The target is a carboxypeptidase regulatory-like domain-containing protein from Gemmataceae.

Target sequence: MRRFDAGRWPVLLVVALVGCGGGKPTGTVAGTVSYNGGPVHSGSLNLISTSGAAALAKIGDGGAFKVDGELPAGDYTAYVTPPVPEPLPPGTKAAAPKKFEVPAKYQAPTTSGTTVTVQSGSNDLKVDFR

Starting nanobody (VHH), numbered sequentially rather than by an antibody scheme: QVQLQESGGGLVQPGGSLRLSCAASGFTLSDYVIGWFRQAPGKEREFVAASIPIAGITNYADSVKGRFTISTDNAKNTVYLQMNSLNSGDTAVYYCAARPPGPYGFDDAENYDYWGQGTQVTVSS

Structure prediction before any mutation:
Amino acid sequence: MRRFDAGRWPVLLVVALVGCGGGKPTGTVAGTVSYNGGPVHSGSLNLISTSGAAALAKIGDGGAFKVDGELPAGDYTAYVTPPVPEPLPPGTKAAAPKKFEVPAKYQAPTTSGTTVTVQSGSNDLKVDFR
Amino acid sequence: QVQLQESGGGLVQPGGSLRLSCAASGFTLSDYVIGWFRQAPGKEREFVAASIPIAGITNYADSVKGRFTISTDNAKNTVYLQMNSLNSGDTAVYYCAARPPGPYGFDDAENYDYWGQGTQVTVSS
């Protein structure tokens, strides 16, 4: 690789210092979230591992979620957090609080009891809270 | 401004105990991943123990399991490392470190944003 401009060649490519240095297997994570047999329609899926990694993914149509980037392989506790309400315009009457469809047990990592496994490569997880 | 300050190091005989403290200022400790690392002369820094206090998760390097215990006092914004049954292999400078949650393992020292200055632990008769 050669660059003749300005003596700052090369680009440093950021050559990929590359994961080779890290060495740990990682995977992409997507899938669906359900509760009691039906899709969870809002909120965020949280994944947190006993090895220290964490991720957050918004839950969309049909319970679908996708984590941006890759996660280290391993076991993760899954839990959901309710959606953050949008700010209301001034003068708007606040609606009654809407009940989030997933019970409080599954809204914290210490009580959820729900585990998923991330493998290296592509992961399509079906996260079901019962 | 974020600061971590370790204390509690010192000289101890083999089989003895020490408790290290890491006081955090400028952030709420329970919002972070907190790790303990150590470095002996001429060796690479190694992972010792870590906690995610809000998640109730702790993890330990194999070499210290059963001997070291990490704990947190949220009211004092402080994390502790209780070190029991110390041996000469535990001699090192001990560092506490903190990072936000992210897609990194506890042992990924390169991904910790904040580090204390270190406290020396020496196990010698």

All structures and effects described here come from computation, and none has been measured in an experiment.

Trial 1 mutates I to T at position 57, in the binder's CDR2, and ranks worse than the starting design. The original I57 rests against target I48, pairing two hydrophobic side chains. Threonine keeps the branched shape but is smaller and carries a hydroxyl, so it probably covers I48 less well. That remains an inference, because the variant cannot be placed reliably on the target. The starting design stays as the running best.

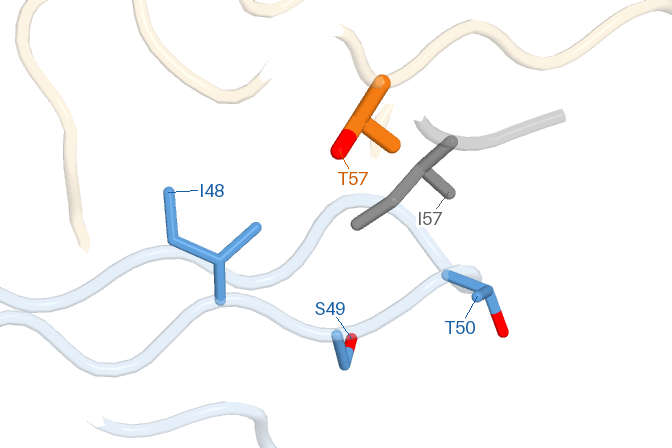
I to T at position 57, with the old side chain in gray, the new one in orange, and target I48, S49 and T50 in blue. Each close-up shows one of several predicted models, with close polar atoms joined by dashes; the discussion ignores those that don't recur across predictions.

In trial 2, G to D at position 102 in CDR3, the modelled interaction gets weaker. Binder G102 makes a backbone-to-backbone hydrogen bond with target A54, which requires the two main chains to lie close together. Glycine has no side chain to get in the way and allows backbone angles that other residues resist. Aspartate may crowd or reshape this part of the loop, although its model is too uncertain to show either. The mutation is dropped.

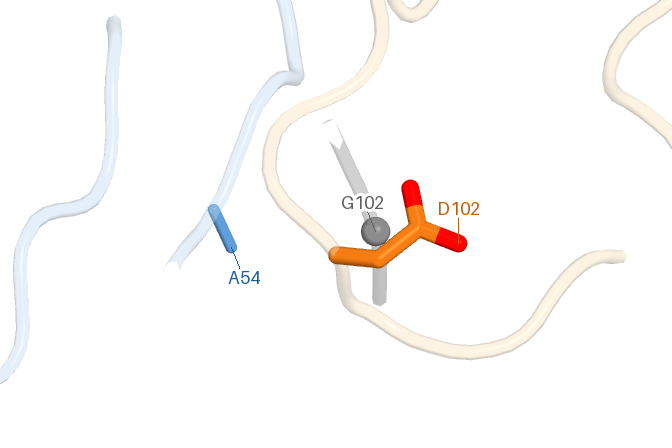
G to D at position 102 beside target A54, with the variant laid onto the earlier design's pose.

Trial 3 changes F to V at position 106, also in CDR3, and comes out behind in the prediction. The binder's F106 lies against target T50, S51 and G52, and its backbone forms a hydrogen bond with that of S51. A flat aromatic ring suits a stretch of such small residues, and valine plausibly lacks the shape and reach to replace it. No dependable binding arrangement emerges for the variant, and F106 stays.

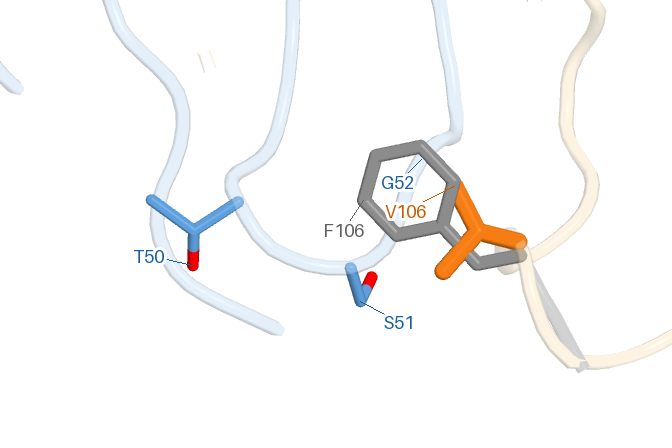
F to V at position 106, superimposed on the earlier pose, with target T50, S51 and G52.

With G to S at position 56 in CDR2, trial 4 is predicted to bind more tightly. Binder G56 only grazes target T110, and S56 does the same, so the contacts do not explain the gain. Serine might restrain the loop between binder A55, which lies against target P109, and binder I57, but this is conjecture. The design with S56 becomes the running best.

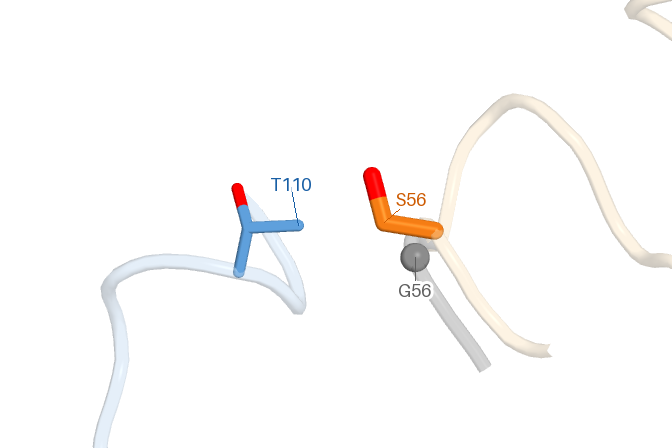
G to S at position 56, shown with target T110.

Trial 5, I to V at position 57, is far inferior by the score. In the running best, this CDR2 isoleucine touches both I48 and T50 of the target, while the valine variant has no trustworthy placement. Valine is hydrophobic and just one carbon smaller, so the polarity of threonine is unlikely to be the whole explanation for trial 1. Both results suggest that the full length of isoleucine is needed to reach the target. I57 is retained.

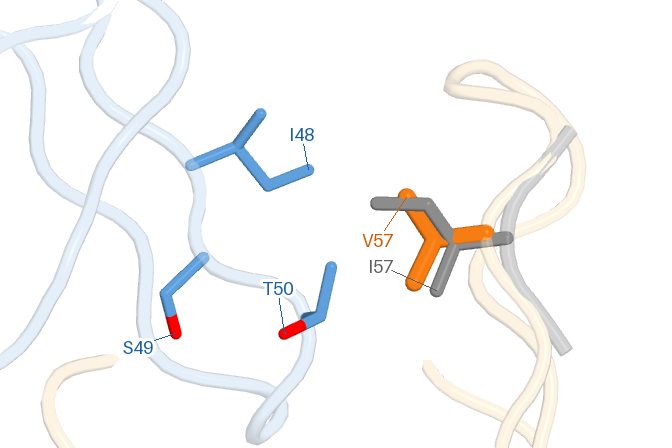
I to V at position 57, next to target I48, S49 and T50.

Trial 6 mutates G to E at position 102 and ranks far worse. The prediction no longer settles on a clear complex, so the CDR3 backbone bond to target A54 cannot be confirmed. Glutamate holds its charge farther from the main chain than aspartate does, yet the extra length brings no relief. Either the negative charge or the mere presence of a side chain could be responsible. The running best keeps G102.

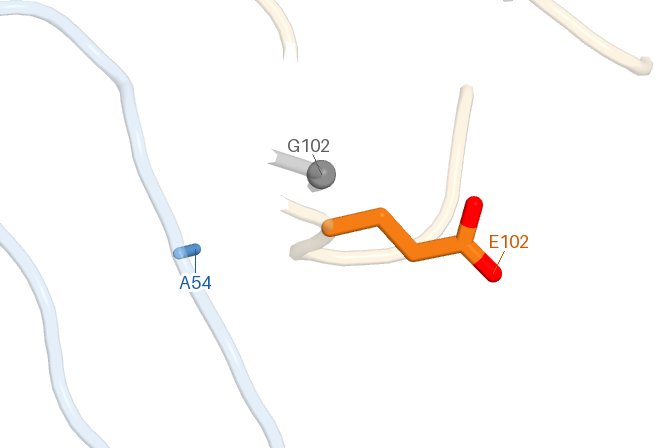
G to E at position 102, with target A54.

The mutation in trial 7 is D to L at position 31, in CDR1, and the variant is predicted to bind more weakly. Neither residue keeps a consistent contact with the target, so the interface offers no direct explanation. Leucine removes a charge and adds hydrophobic surface without finding a target partner to bury it against. It is not carried forward.

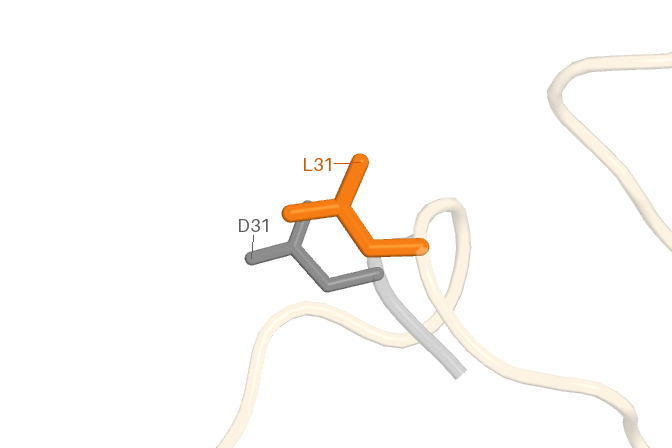
D to L at position 31, with no target residue close enough to be drawn.

Trial 8 changes R to N at position 99, in CDR3, and the modelled interaction gets much weaker. Binder R99 donates a hydrogen bond to the backbone of target G52. Asparagine can also donate hydrogen bonds, but it is uncharged and much shorter, and it probably cannot span the same distance. How the variant would sit on the target is unresolved, and R99 remains.

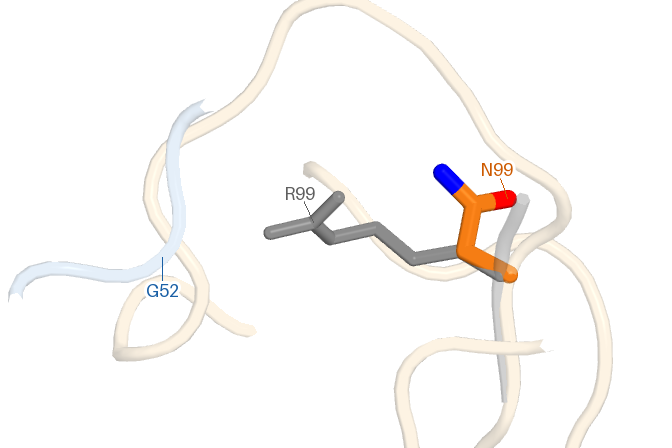
R to N at position 99, overlaid on the earlier design's pose, with target G52.

Trial 9, R to L at position 99, comes out far behind in the prediction. Leucine can mimic some of the hydrocarbon stem of arginine, but its side chain has no donor for the backbone of target G52. This variant also lacks a convincing bound arrangement. Since neither a short polar residue nor a hydrophobic one serves, the position seems to need both length and a hydrogen-bonding tip. The running best is unchanged.

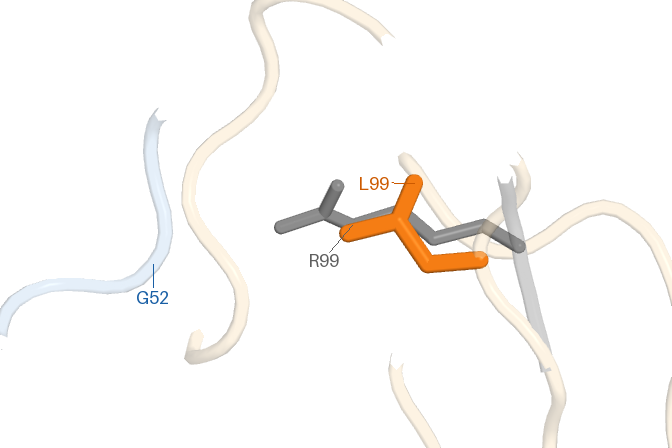
R to L at position 99 near target G52, with the variant placed on the earlier pose.

Trial 10 mutates G to L at position 105, in CDR3, and is superior by the score. Where the glycine only brushes target S51, the leucine settles against target K24, S51 and P72. The ring of proline and the hydrocarbon part of lysine are suitable partners for an aliphatic side chain, so the gain probably comes from covering surface that glycine leaves unused. L105 joins S56 in the running best.

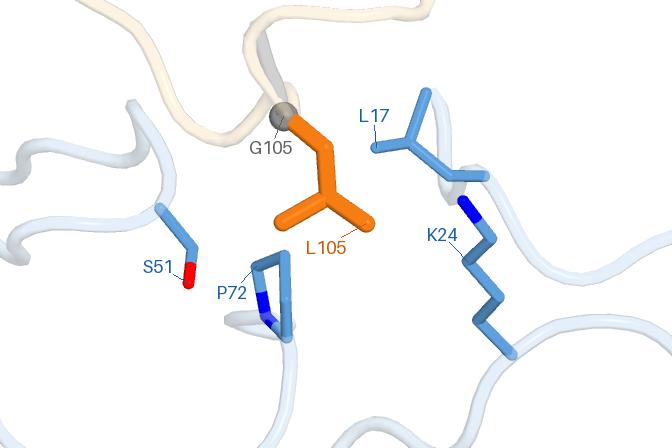
G to L at position 105, with the old binder laid onto the new pose and target L17, K24, S51 and P72 drawn.

In trial 11, G to L at position 102, the design is predicted to bind far more weakly. The backbone pairing of binder G102 with target A54 again gives way to an uncertain complex. Leucine is neutral, so charge alone cannot account for the losses at this position, and a need for glycine's small size or flexibility fits all three replacements. The same substitution helps at position 105, which shows how differently two glycines in one loop can behave. G102 is kept.

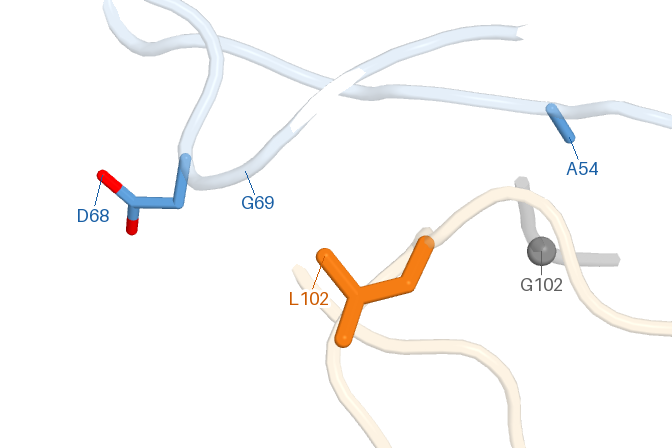
G to L at position 102, shown with target A54, D68 and G69.

Trial 12 combines D to T at position 31 in CDR1 with F to W at position 106 in CDR3, and it ranks far worse. In the running best, D31 has no lasting contact, whereas F106 covers target T50, S51 and G52 and bonds to the S51 backbone. The double variant cannot be positioned with any certainty. Tryptophan may be too bulky for a site that fits phenylalanine, but the mutations are not separated here, and trial 7 shows that position 31 can matter without steady contact. Neither is adopted.

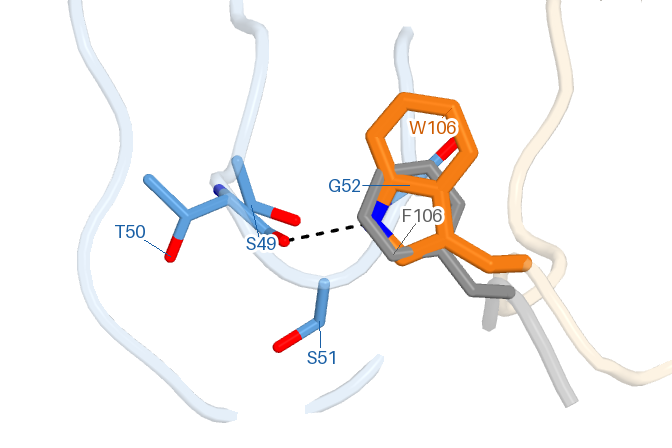
F to W at position 106, with target S49, T50, S51 and G52.

Trial 13 changes P to Q at position 100, in CDR3, and ranks about the same as the running best. Although it is next to binder R99, this position engages the target consistently with neither side chain. The rigid proline ring therefore appears unnecessary for presenting the neighbouring residues. With no gain from glutamine, P100 stays.

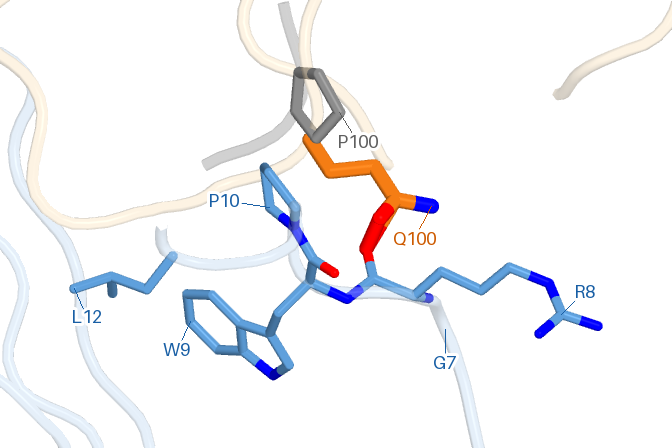
P to Q at position 100, with target G7, R8, W9, P10 and L12.

Trial 14 pairs I to Q at position 52 in CDR2 with D to E at position 108 in CDR3, and the modelled interaction gets stronger. Binder I52 contacts target I48 and G52, while Q52 keeps only the contact with I48. Nearby, binder A55 now also meets target I48. Binder D108 forms a salt bridge with target K24 in the starting design but has no stable contact in the running best entering this trial. E108 both lies against K24 and forms the salt bridge, plausibly because its extra methylene brings the charge within easier reach. The gain could arise in either loop or both, since neither mutation is tested alone. Both pass into the running best.

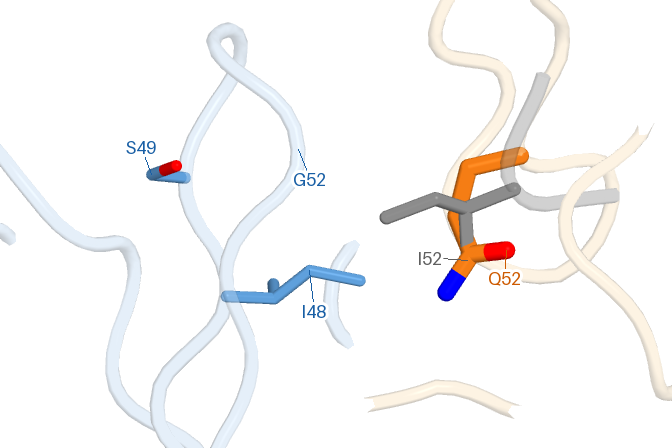
I to Q at position 52, beside target I48, S49 and G52.

With Y to F at position 32 in CDR1, trial 15 comes out about level in the prediction. The mutation removes only the ring hydroxyl, and neither residue holds a persistent contact with the target. The hydroxyl thus seems to contribute little to the modelled complex. The running best retains Y32.

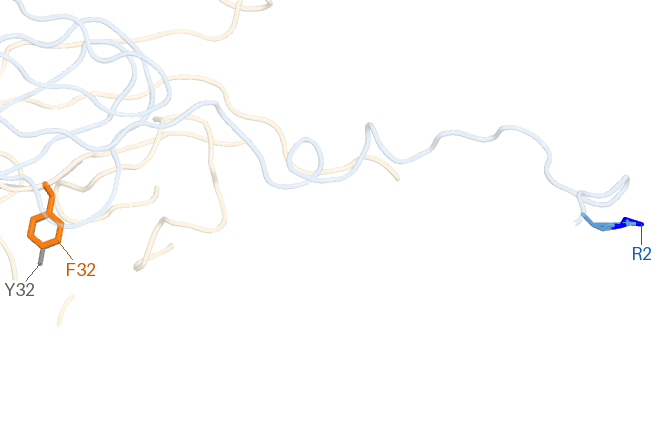
Y to F at position 32, shown with target R2.

Trial 16 makes two CDR3 mutations, R to S at position 99 and P to S at position 100, and is far inferior by the score. Beforehand, R99 bonds to the backbone of target G52 and P100 has no regular partner on the target. Afterwards, the complex is too uncertain to read. Loss of arginine is the likelier cause, since both single replacements at position 99 fare badly and glutamine at position 100 is tolerated. Serine at position 100 is not tested alone, however, and may contribute. Both mutations are discarded.

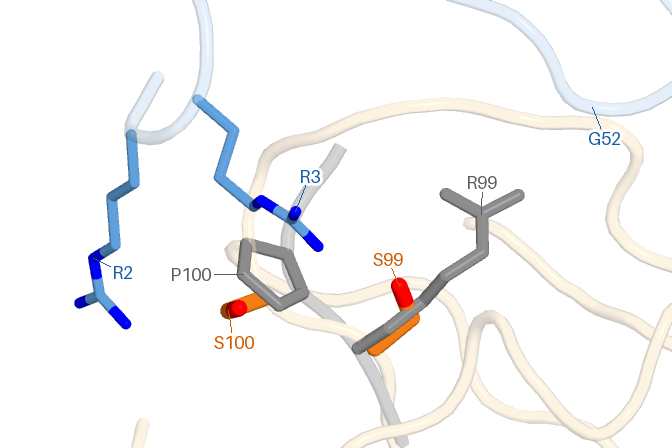
R to S at position 99 and P to S at position 100, laid onto the earlier pose, with target R2, R3 and G52.

Trial 17 mutates L to V at position 105, in CDR3, and is predicted to bind more weakly. Valine touches the same target residues as leucine: K24, S51 and P72. The differences appear in its neighbours, as binder F106 loses its packing against target T50 and binder E108 loses its packing against target K24. Valine is shorter and branches closer to the backbone, so the loop may have to shift to keep it in contact. L105 stays.

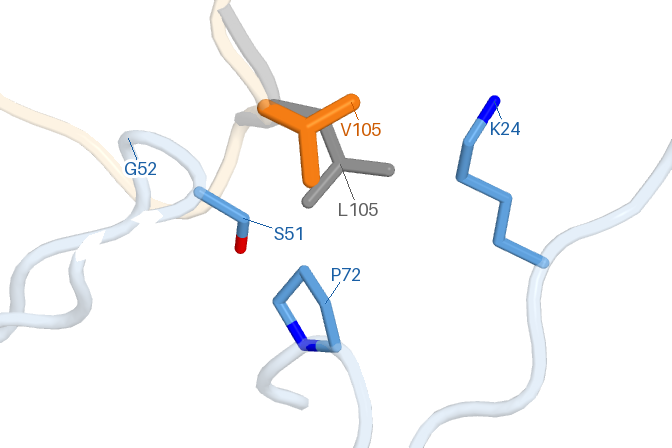
L to V at position 105, with target K24, S51, G52 and P72.

The best design overall is the one from trial 14. It carries G to S at position 56, G to L at position 105, I to Q at position 52 and D to E at position 108. It ranks far better than the starting design, and its interface is predicted with confidence.

Final sequence: QVQLQESGGGLVQPGGSLRLSCAASGFTLSDYVIGWFRQAPGKEREFVAASQPIASITNYADSVKGRFTISTDNAKNTVYLQMNSLNSGDTAVYYCAARPPGPYLFDEAENYDYWGQGTQVTVSS

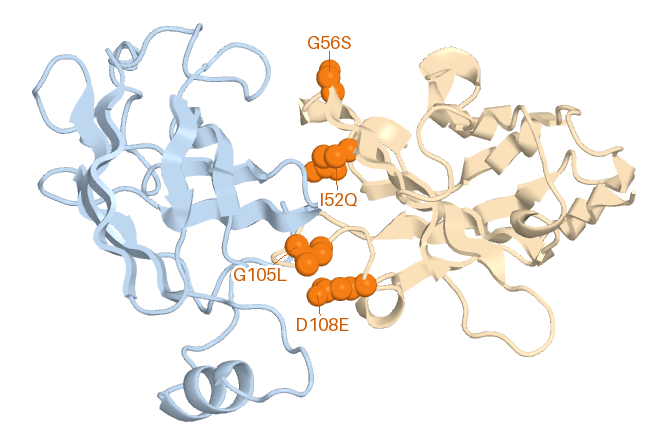
The whole final complex, with the target in pale blue, the binder in pale orange and the side chains that differ from the start as orange spheres.

Against this target, the predictions favor a CDR3 that pairs with the main chain from S51 to A54. Binder G102, Y104 and F106 make backbone hydrogen bonds to target A54, A53 and S51 respectively, and binder R99 reaches the backbone of G52. The preferred residues are glycine at position 102, the long hydrogen-bond donor arginine at position 99, and phenylalanine at position 106. Beside them, leucine at position 105 covers target K24, S51 and P72 and ranks better than glycine or valine.

In CDR2, the predictions favor hydrophobic packing around target I48, with isoleucine at position 57 supported by A55, while binder N59 bonds to the backbone of target T50. Serine is preferred to glycine at position 56 for reasons the contacts do not reveal. Binder Q52 against target I48 and the acidic E108 against target K24 are supported only as a pair.

The changes to avoid, by these predictions, are adding a side chain at position 102, shortening those at positions 57, 99 or 105, and putting valine at position 106, where tryptophan is also suspect. Position 31 deserves caution despite its lack of steady contact, whereas glutamine at position 100 and phenylalanine at position 32 make little predicted difference.